# Side-chain swaps in a nanobody directed at a DUF4440 protein

The target was a DUF4440 domain-containing protein from Eubacteriales, possibly represented here by a single domain. The site consisted mainly of β-strands and adjoining loops, with exposed backbone and a mixture of polar and hydrophobic side chains.

Target sequence: MSQEEKMVLETYQSFQQAMIDKDMDQLRKLTRESVIFTHMSGKKQTRDEFFDDIKNGILNYYQSNLLEVRITYEKPYFHLTGMSELKAKVYGITGTWRLPINQYYMKINGRYLLTGKEDL

Starting nanobody sequence: QVQLQESGGGLVQAGGSLRLSCTYSGQTYNIDFLGWFRQAPGKERETVATILPRYGSLQYADAVKGRFTISRDNAKDTVYLEMNSLKPEDTAVYYCASVNWDDDNKGRLNWGQGTQVTVSS

Numbering runs sequentially along each chain, without an antibody scheme. All structures and binding outcomes came from computation, and none was measured. Each variant carried swaps in the nanobody and was compared with the incumbent, the best design up to that point.

## 1. Leu109→Tyr

The Leu109→Tyr variant was predicted to bind more weakly than the starting design. Leu109, in CDR3, had rested against target Tyr91 and Ile93. With tyrosine the complex could not be modelled reliably, so crowding by the larger ring was only a possible explanation.

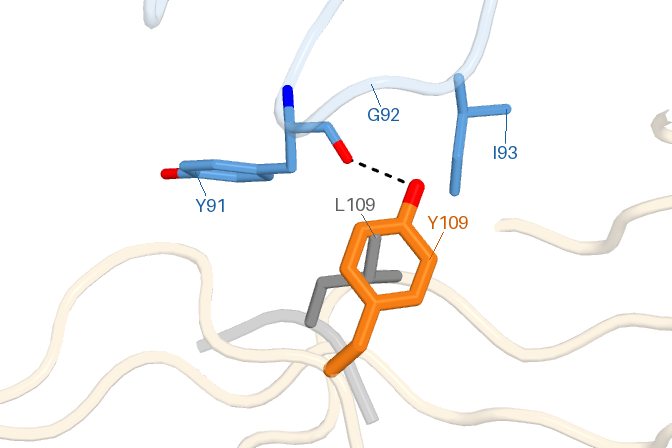
Leu109→Tyr near target Tyr91, Gly92 and Ile93, with the old side chain gray, the new one orange and target residues blue. Here and below, any dashes link polar atoms that lie close in one sampled model; the text counts only contacts that most of the models share.

## 2. Leu109→Phe

Leu109→Phe was predicted to impair binding severely, and again the docking was uncertain. Since phenylalanine lacks tyrosine's hydroxyl, the shared difficulty was probably fitting a rigid ring where leucine met target Tyr91 and Ile93.

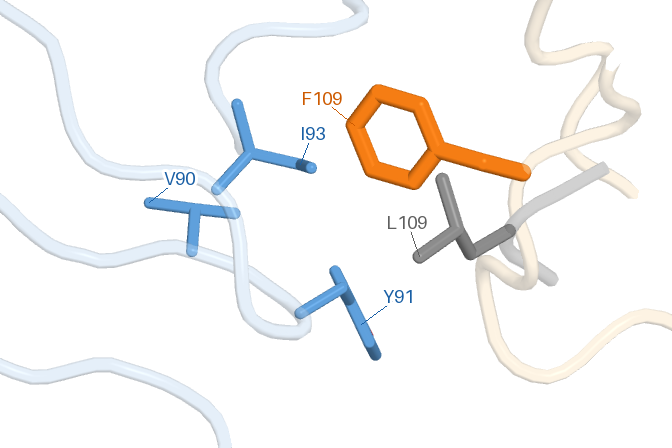
Leu109→Phe beside target Val90, Tyr91 and Ile93.

## 3. Asn105→Ser

Asn105→Ser, in CDR3, left predicted binding essentially unchanged. Asparagine had hydrogen-bonded to the backbone of target Lys44, whereas the shorter serine only grazed Lys43, Gln45 and Glu49. That bond appeared dispensable, and the incumbent stayed.

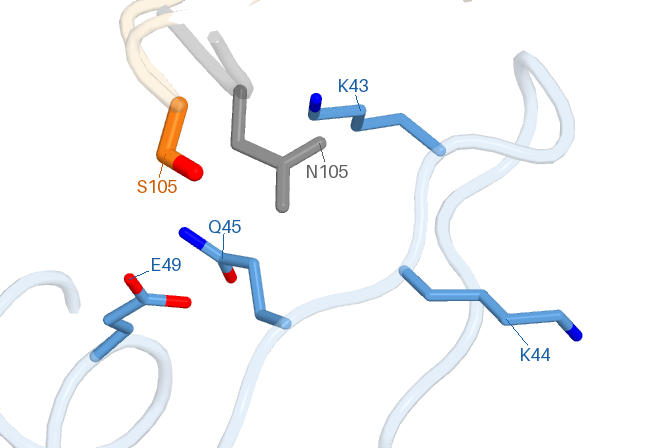
Asn105→Ser with target Lys43, Lys44, Gln45 and Glu49.

## 4. Leu52→Ile

With Leu52→Ile, in CDR2, the nanobody was predicted to bind more tightly and became the incumbent. Both isomers lay against target Met40 and Trp97. Nanobody Phe33 gained contact with Met40, while Tyr55 lost it and Thr50 lost its hydrogen bond to target Trp97. Isoleucine's earlier branch may have fitted this hydrophobic patch better.

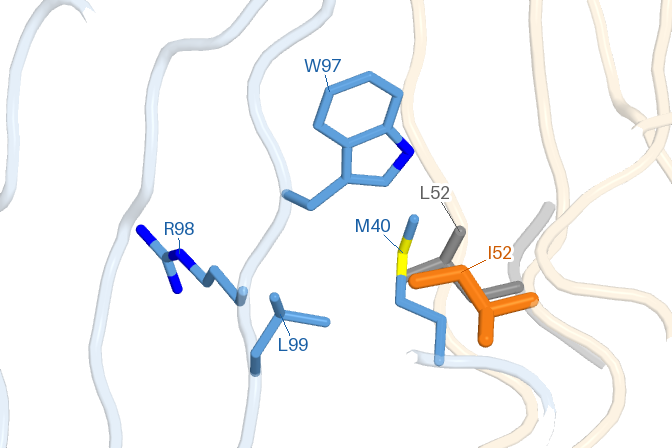
Leu52→Ile among target Met40, Trp97, Arg98 and Leu99.

## 5. Val99→Met

Val99→Met made no appreciable difference to predicted binding and was not retained. Both CDR3 side chains met target Tyr91, and methionine's extra length found no new partner.

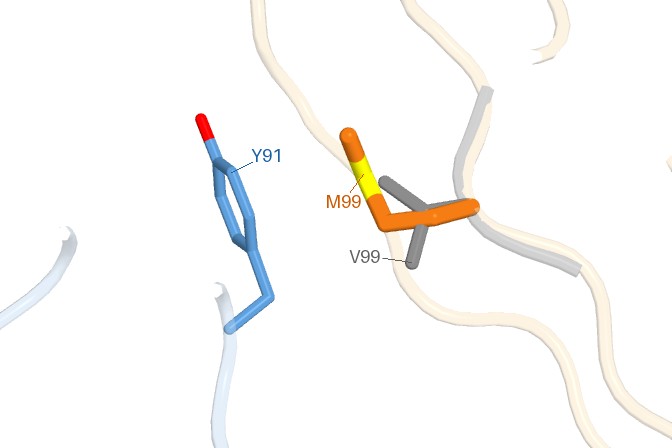
Val99→Met next to target Tyr91.

## 6. Asp103→Asn

The Asp103→Asn variant was predicted to bind about as well as the incumbent, which remained. This CDR3 aspartate had only brushed target Lys43, and asparagine made no lasting contact, suggesting that the negative charge contributed little.

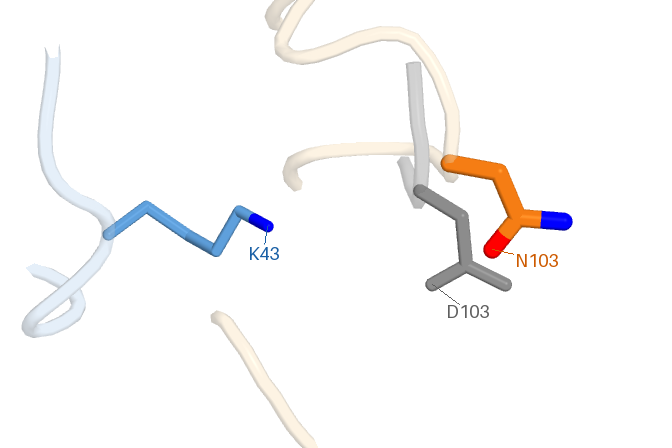
Asp103→Asn near target Lys43.

## 7. Trp101→Leu and Asn105→Tyr

Together, Trp101→Leu and Asn105→Tyr were predicted to impair binding. In CDR3, Trp101 had spanned target His39, Lys43, Gln45 and Tyr91, but leucine reached only the first two. Tyr105 kept contact with target Lys43 while forfeiting the incumbent's hydrogen bonds to Glu49 and the Lys44 backbone. Because serine had been tolerated at 105, losing the broad indole was a plausible cause, though not an isolated one.

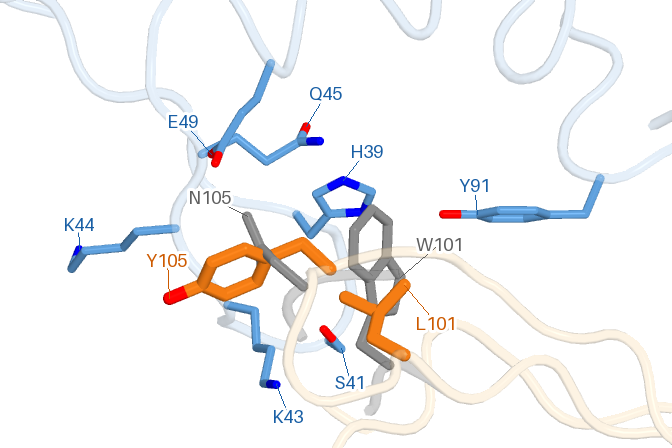
Trp101→Leu and Asn105→Tyr with target His39, Lys43, Lys44, Gln45, Glu49 and Tyr91.

## 8. Phe33→Thr and Asp103→Arg

The variant combining Phe33→Thr and Asp103→Arg was predicted to bind far more weakly, and yielded no dependable complex. Phe33, in CDR1, had nestled among target Met40, Val90, Ile93 and Trp97. Small, polar threonine may have left that space unfilled, and arginine may have been repelled by target Lys43.

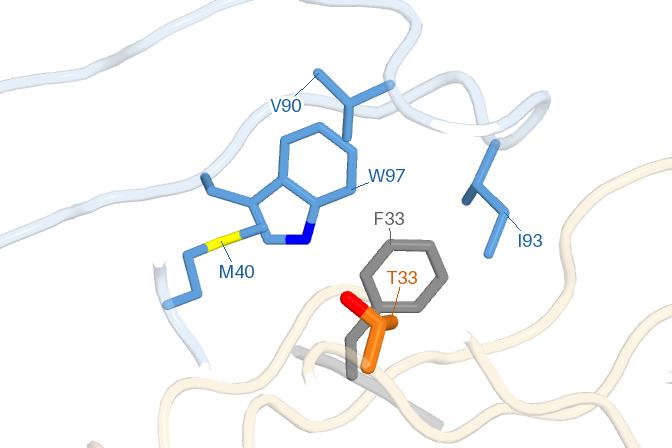
Phe33→Thr amid target Met40, Val90, Ile93 and Trp97.

## 9. Ile31→Val and Tyr55→His

Weaker binding was predicted for Ile31→Val with Tyr55→His. In CDR1, Ile31 had skimmed target Met40 and Ser41, and valine skimmed only Ser41. In CDR2, Tyr55 had covered target Leu99 and Pro100, whereas histidine met Pro100 alone. The more polar ring may have suited this nonpolar surface less, although either swap could have been responsible.

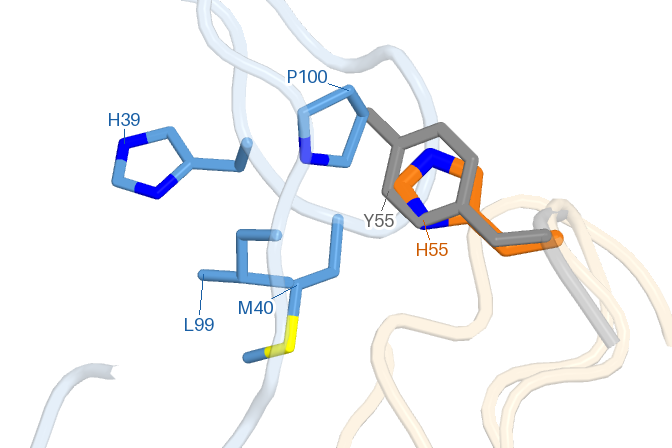
Tyr55→His with target His39, Met40, Leu99 and Pro100.

## 10. Ile52→Trp

Ile52→Trp was predicted to impair binding greatly. Isoleucine had fitted against target Met40 and Trp97, but no convincing arrangement emerged with tryptophan. The indole was probably too bulky for that space.

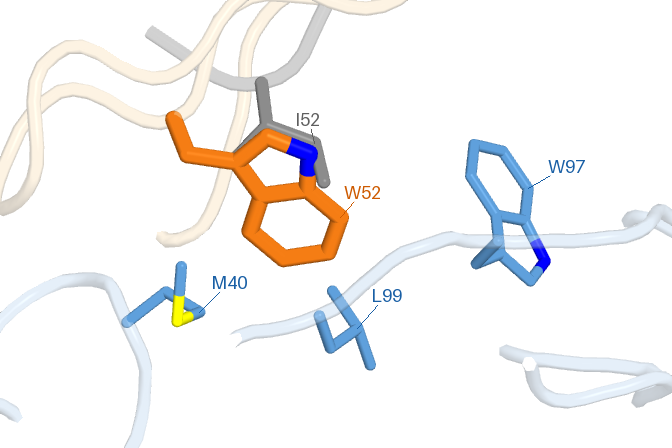
Ile52→Trp beside target Met40, Trp97 and Leu99.

## 11. Phe33→Tyr and Asp103→Leu

Pairing Phe33→Tyr with Asp103→Leu gave a variant predicted to bind more weakly. Tyr33 kept target Ile93 and Trp97 but lost Met40 and Val90, perhaps because its hydroxyl sat poorly among nonpolar groups. Leu103 made no stable contact, and nanobody Trp101 parted from target Tyr91. The two swaps' effects could not be separated.

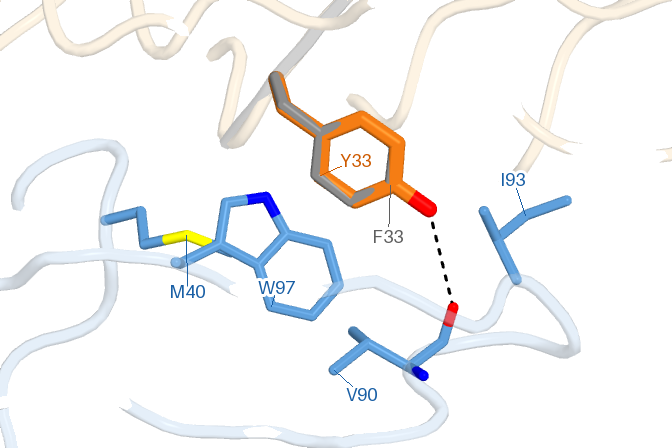
Phe33→Tyr with target Met40, Val90, Ile93 and Trp97.

## 12. Asp104→Ser

Predicted binding held steady after Asp104→Ser, and the incumbent stood. Neither CDR3 residue engaged the target consistently. New contacts elsewhere, from nanobody Asn30 to target Lys43 and nanobody Thr50 to target Trp97, brought no evident benefit.

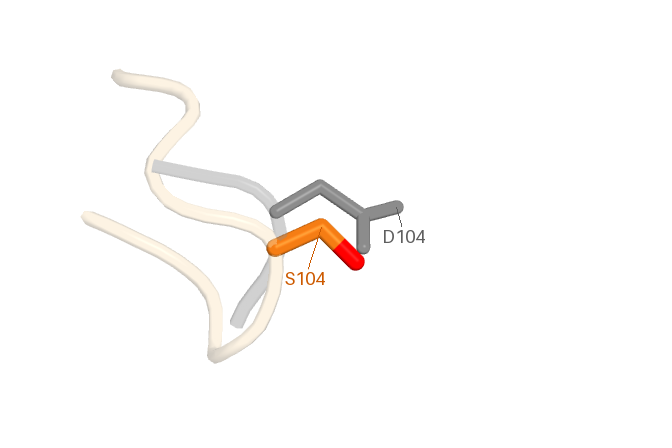
Asp104→Ser, with no target residue close enough to draw.

## 13. Tyr29→Glu and Asn30→Phe

The CDR1 swaps Tyr29→Glu and Asn30→Phe were predicted to improve binding, and both were carried forward. Position 29 lacked a steady target partner before and after. Asn30 had merely grazed target Ser41 and Lys43, whereas phenylalanine settled against both. A ring can lie along lysine's aliphatic stem, which might explain the gain, but Glu29 could also have contributed.

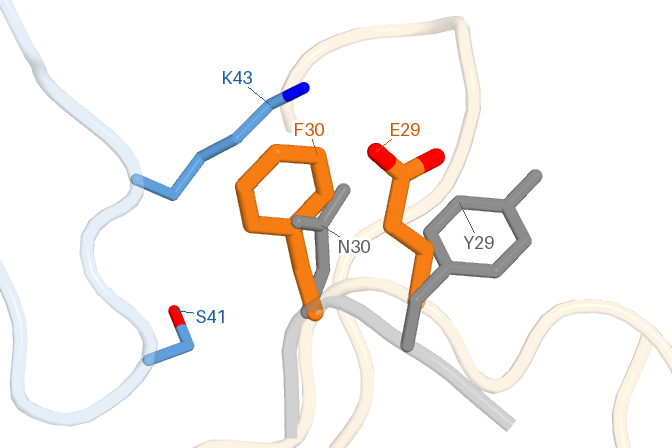
Asn30→Phe and Tyr29→Glu near target Ser41 and Lys43.

## 14. Phe30→Val and Ser57→Ala

Much weaker binding was predicted when Phe30→Val accompanied Ser57→Ala. Valine lost target Lys43 and scarcely reached Ser41, while CDR2 position 57 touched target Arg98 only lightly with either residue. The contacts pointed toward the missing ring, without excluding a role for the serine.

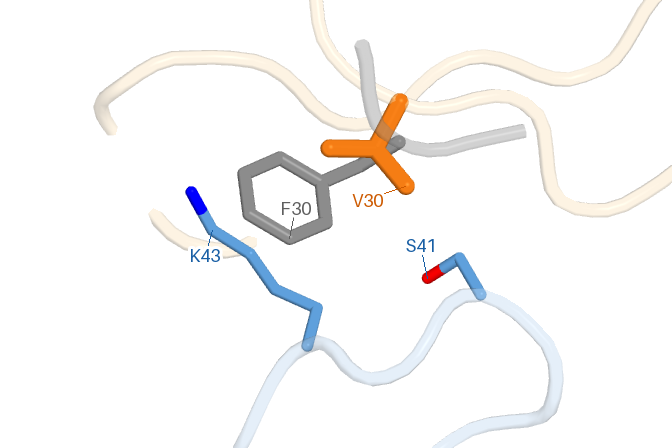
Phe30→Val beside target Ser41 and Lys43.

## 15. Ile52→Tyr and Tyr55→Val

Ile52→Tyr with Tyr55→Val was predicted to impair binding sharply, leaving the nanobody's placement unresolved. As with tryptophan, a ring at 52 may have crowded target Met40 and Trp97. Valine at 55 may also have been too short to cover target Leu99 and Pro100.

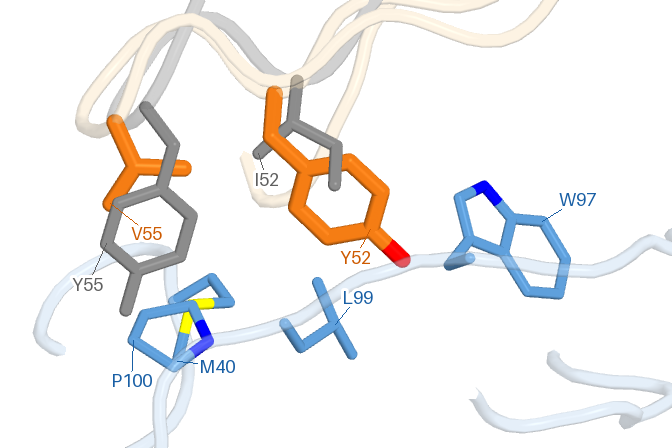
Ile52→Tyr and Tyr55→Val with target Met40, Trp97, Leu99 and Pro100.

## 16. Arg54→Asn and Val99→Glu

The Arg54→Asn and Val99→Glu variant was predicted to bind far more weakly. Arg54, in CDR2, had stretched along target Met40, Ser41 and Gly42 and hydrogen-bonded to the His39 backbone. Asparagine bonded instead to the Met40 and Ser41 backbone, but packed only against Ser41. Glu99 still met target Tyr91, placing a charge against an aromatic ring. Either change might have been costly.

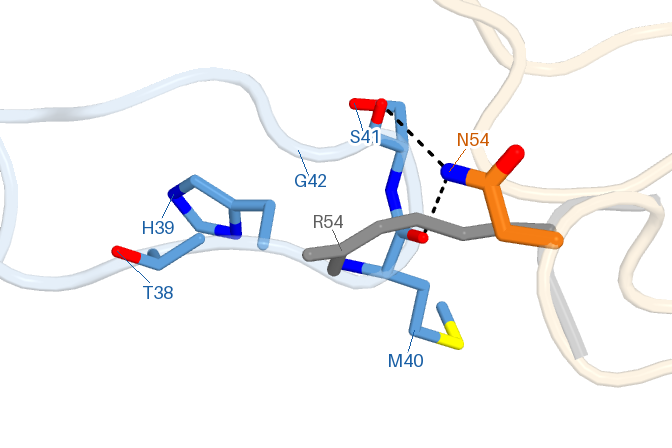
Arg54→Asn along target Thr38, His39, Met40, Ser41 and Gly42.

## 17. Tyr55→Ile and Val99→Leu

Tyr55→Ile with Val99→Leu had little effect on predicted binding, and neither was kept. The nanobody's Leu99 preserved contact with target Tyr91. Ile55 retained target Pro100 but lost target Leu99, as histidine had, so that lost contact alone seemed unlikely to explain the histidine variant's decline.

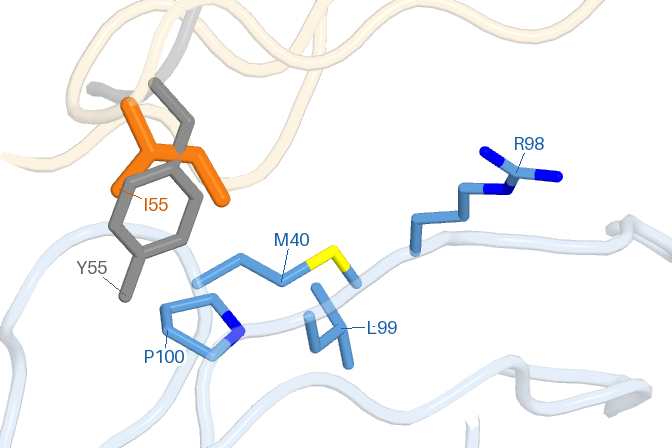
Tyr55→Ile near target Met40, Arg98, Leu99 and Pro100.

## 18. Leu34→Ile and Asp104→Ser

With Leu34→Ile, in CDR1, and Asp104→Ser, the nanobody was predicted to bind more tightly and replaced the incumbent. Neither position touched the target consistently, and nanobody Arg54 lost its packing against target Met40, so contacts did not explain the gain. Asp104→Ser alone had been neutral, hinting at an indirect effect of Ile34, though that comparison involved an earlier incumbent.

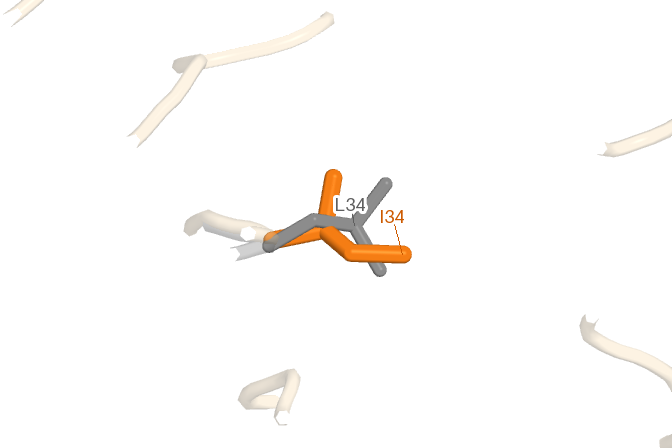
Leu34→Ile, with no target residue within drawing range.

## The final design

The best design carried Tyr29→Glu, Asn30→Phe, Leu34→Ile, Leu52→Ile and Asp104→Ser. It was predicted to bind far more tightly than the starting nanobody, with a confidently modelled interface.

Final sequence: QVQLQESGGGLVQAGGSLRLSCTYSGQTEFIDFIGWFRQAPGKERETVATIIPRYGSLQYADAVKGRFTISRDNAKDTVYLEMNSLKPEDTAVYYCASVNWDDSNKGRLNWGQGTQVTVSS

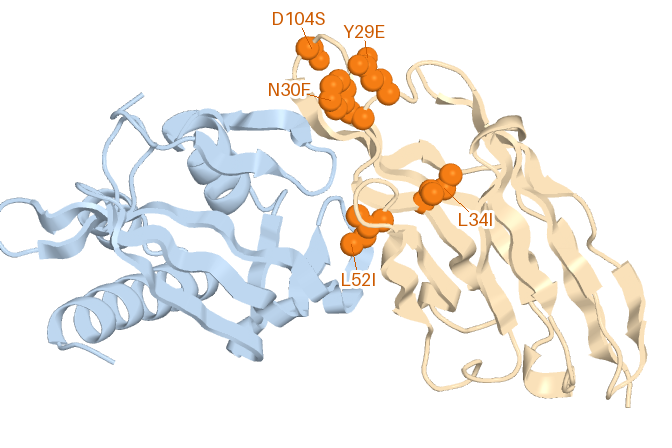
The final complex, with the target pale blue, the nanobody pale orange and side chains differing from the start as orange spheres.

## What the target wants from a binder

The predictions favored closely fitted hydrophobic side chains over target Met40, Ile93 and Trp97. In the nanobody, this meant isoleucine at 52, leucine at 109 and, on evidence from paired swaps, phenylalanine at 33. Framework Phe37 and Trp111 also covered target Ile93 but were never varied.

Around target His39 to Lys43, the favored designs offered broad or long side chains: Phe30, Trp101 and Arg54, each tested only alongside another swap. Nanobody Asp32, Thr47 and Gln59, all untested, hydrogen-bonded to the target backbone at Ser41, Thr94 and Thr96, respectively.

Nanobody position 99 accepted several nonpolar residues against target Tyr91, and 55 accepted tyrosine or isoleucine against target Pro100. Positions 103 to 105 tolerated small polar replacements. The predictions argued most clearly against aromatic rings at 52 and 109, and more tentatively against shrinking 30, 54 or 101, adding polarity at 33, or placing a negative charge at 99.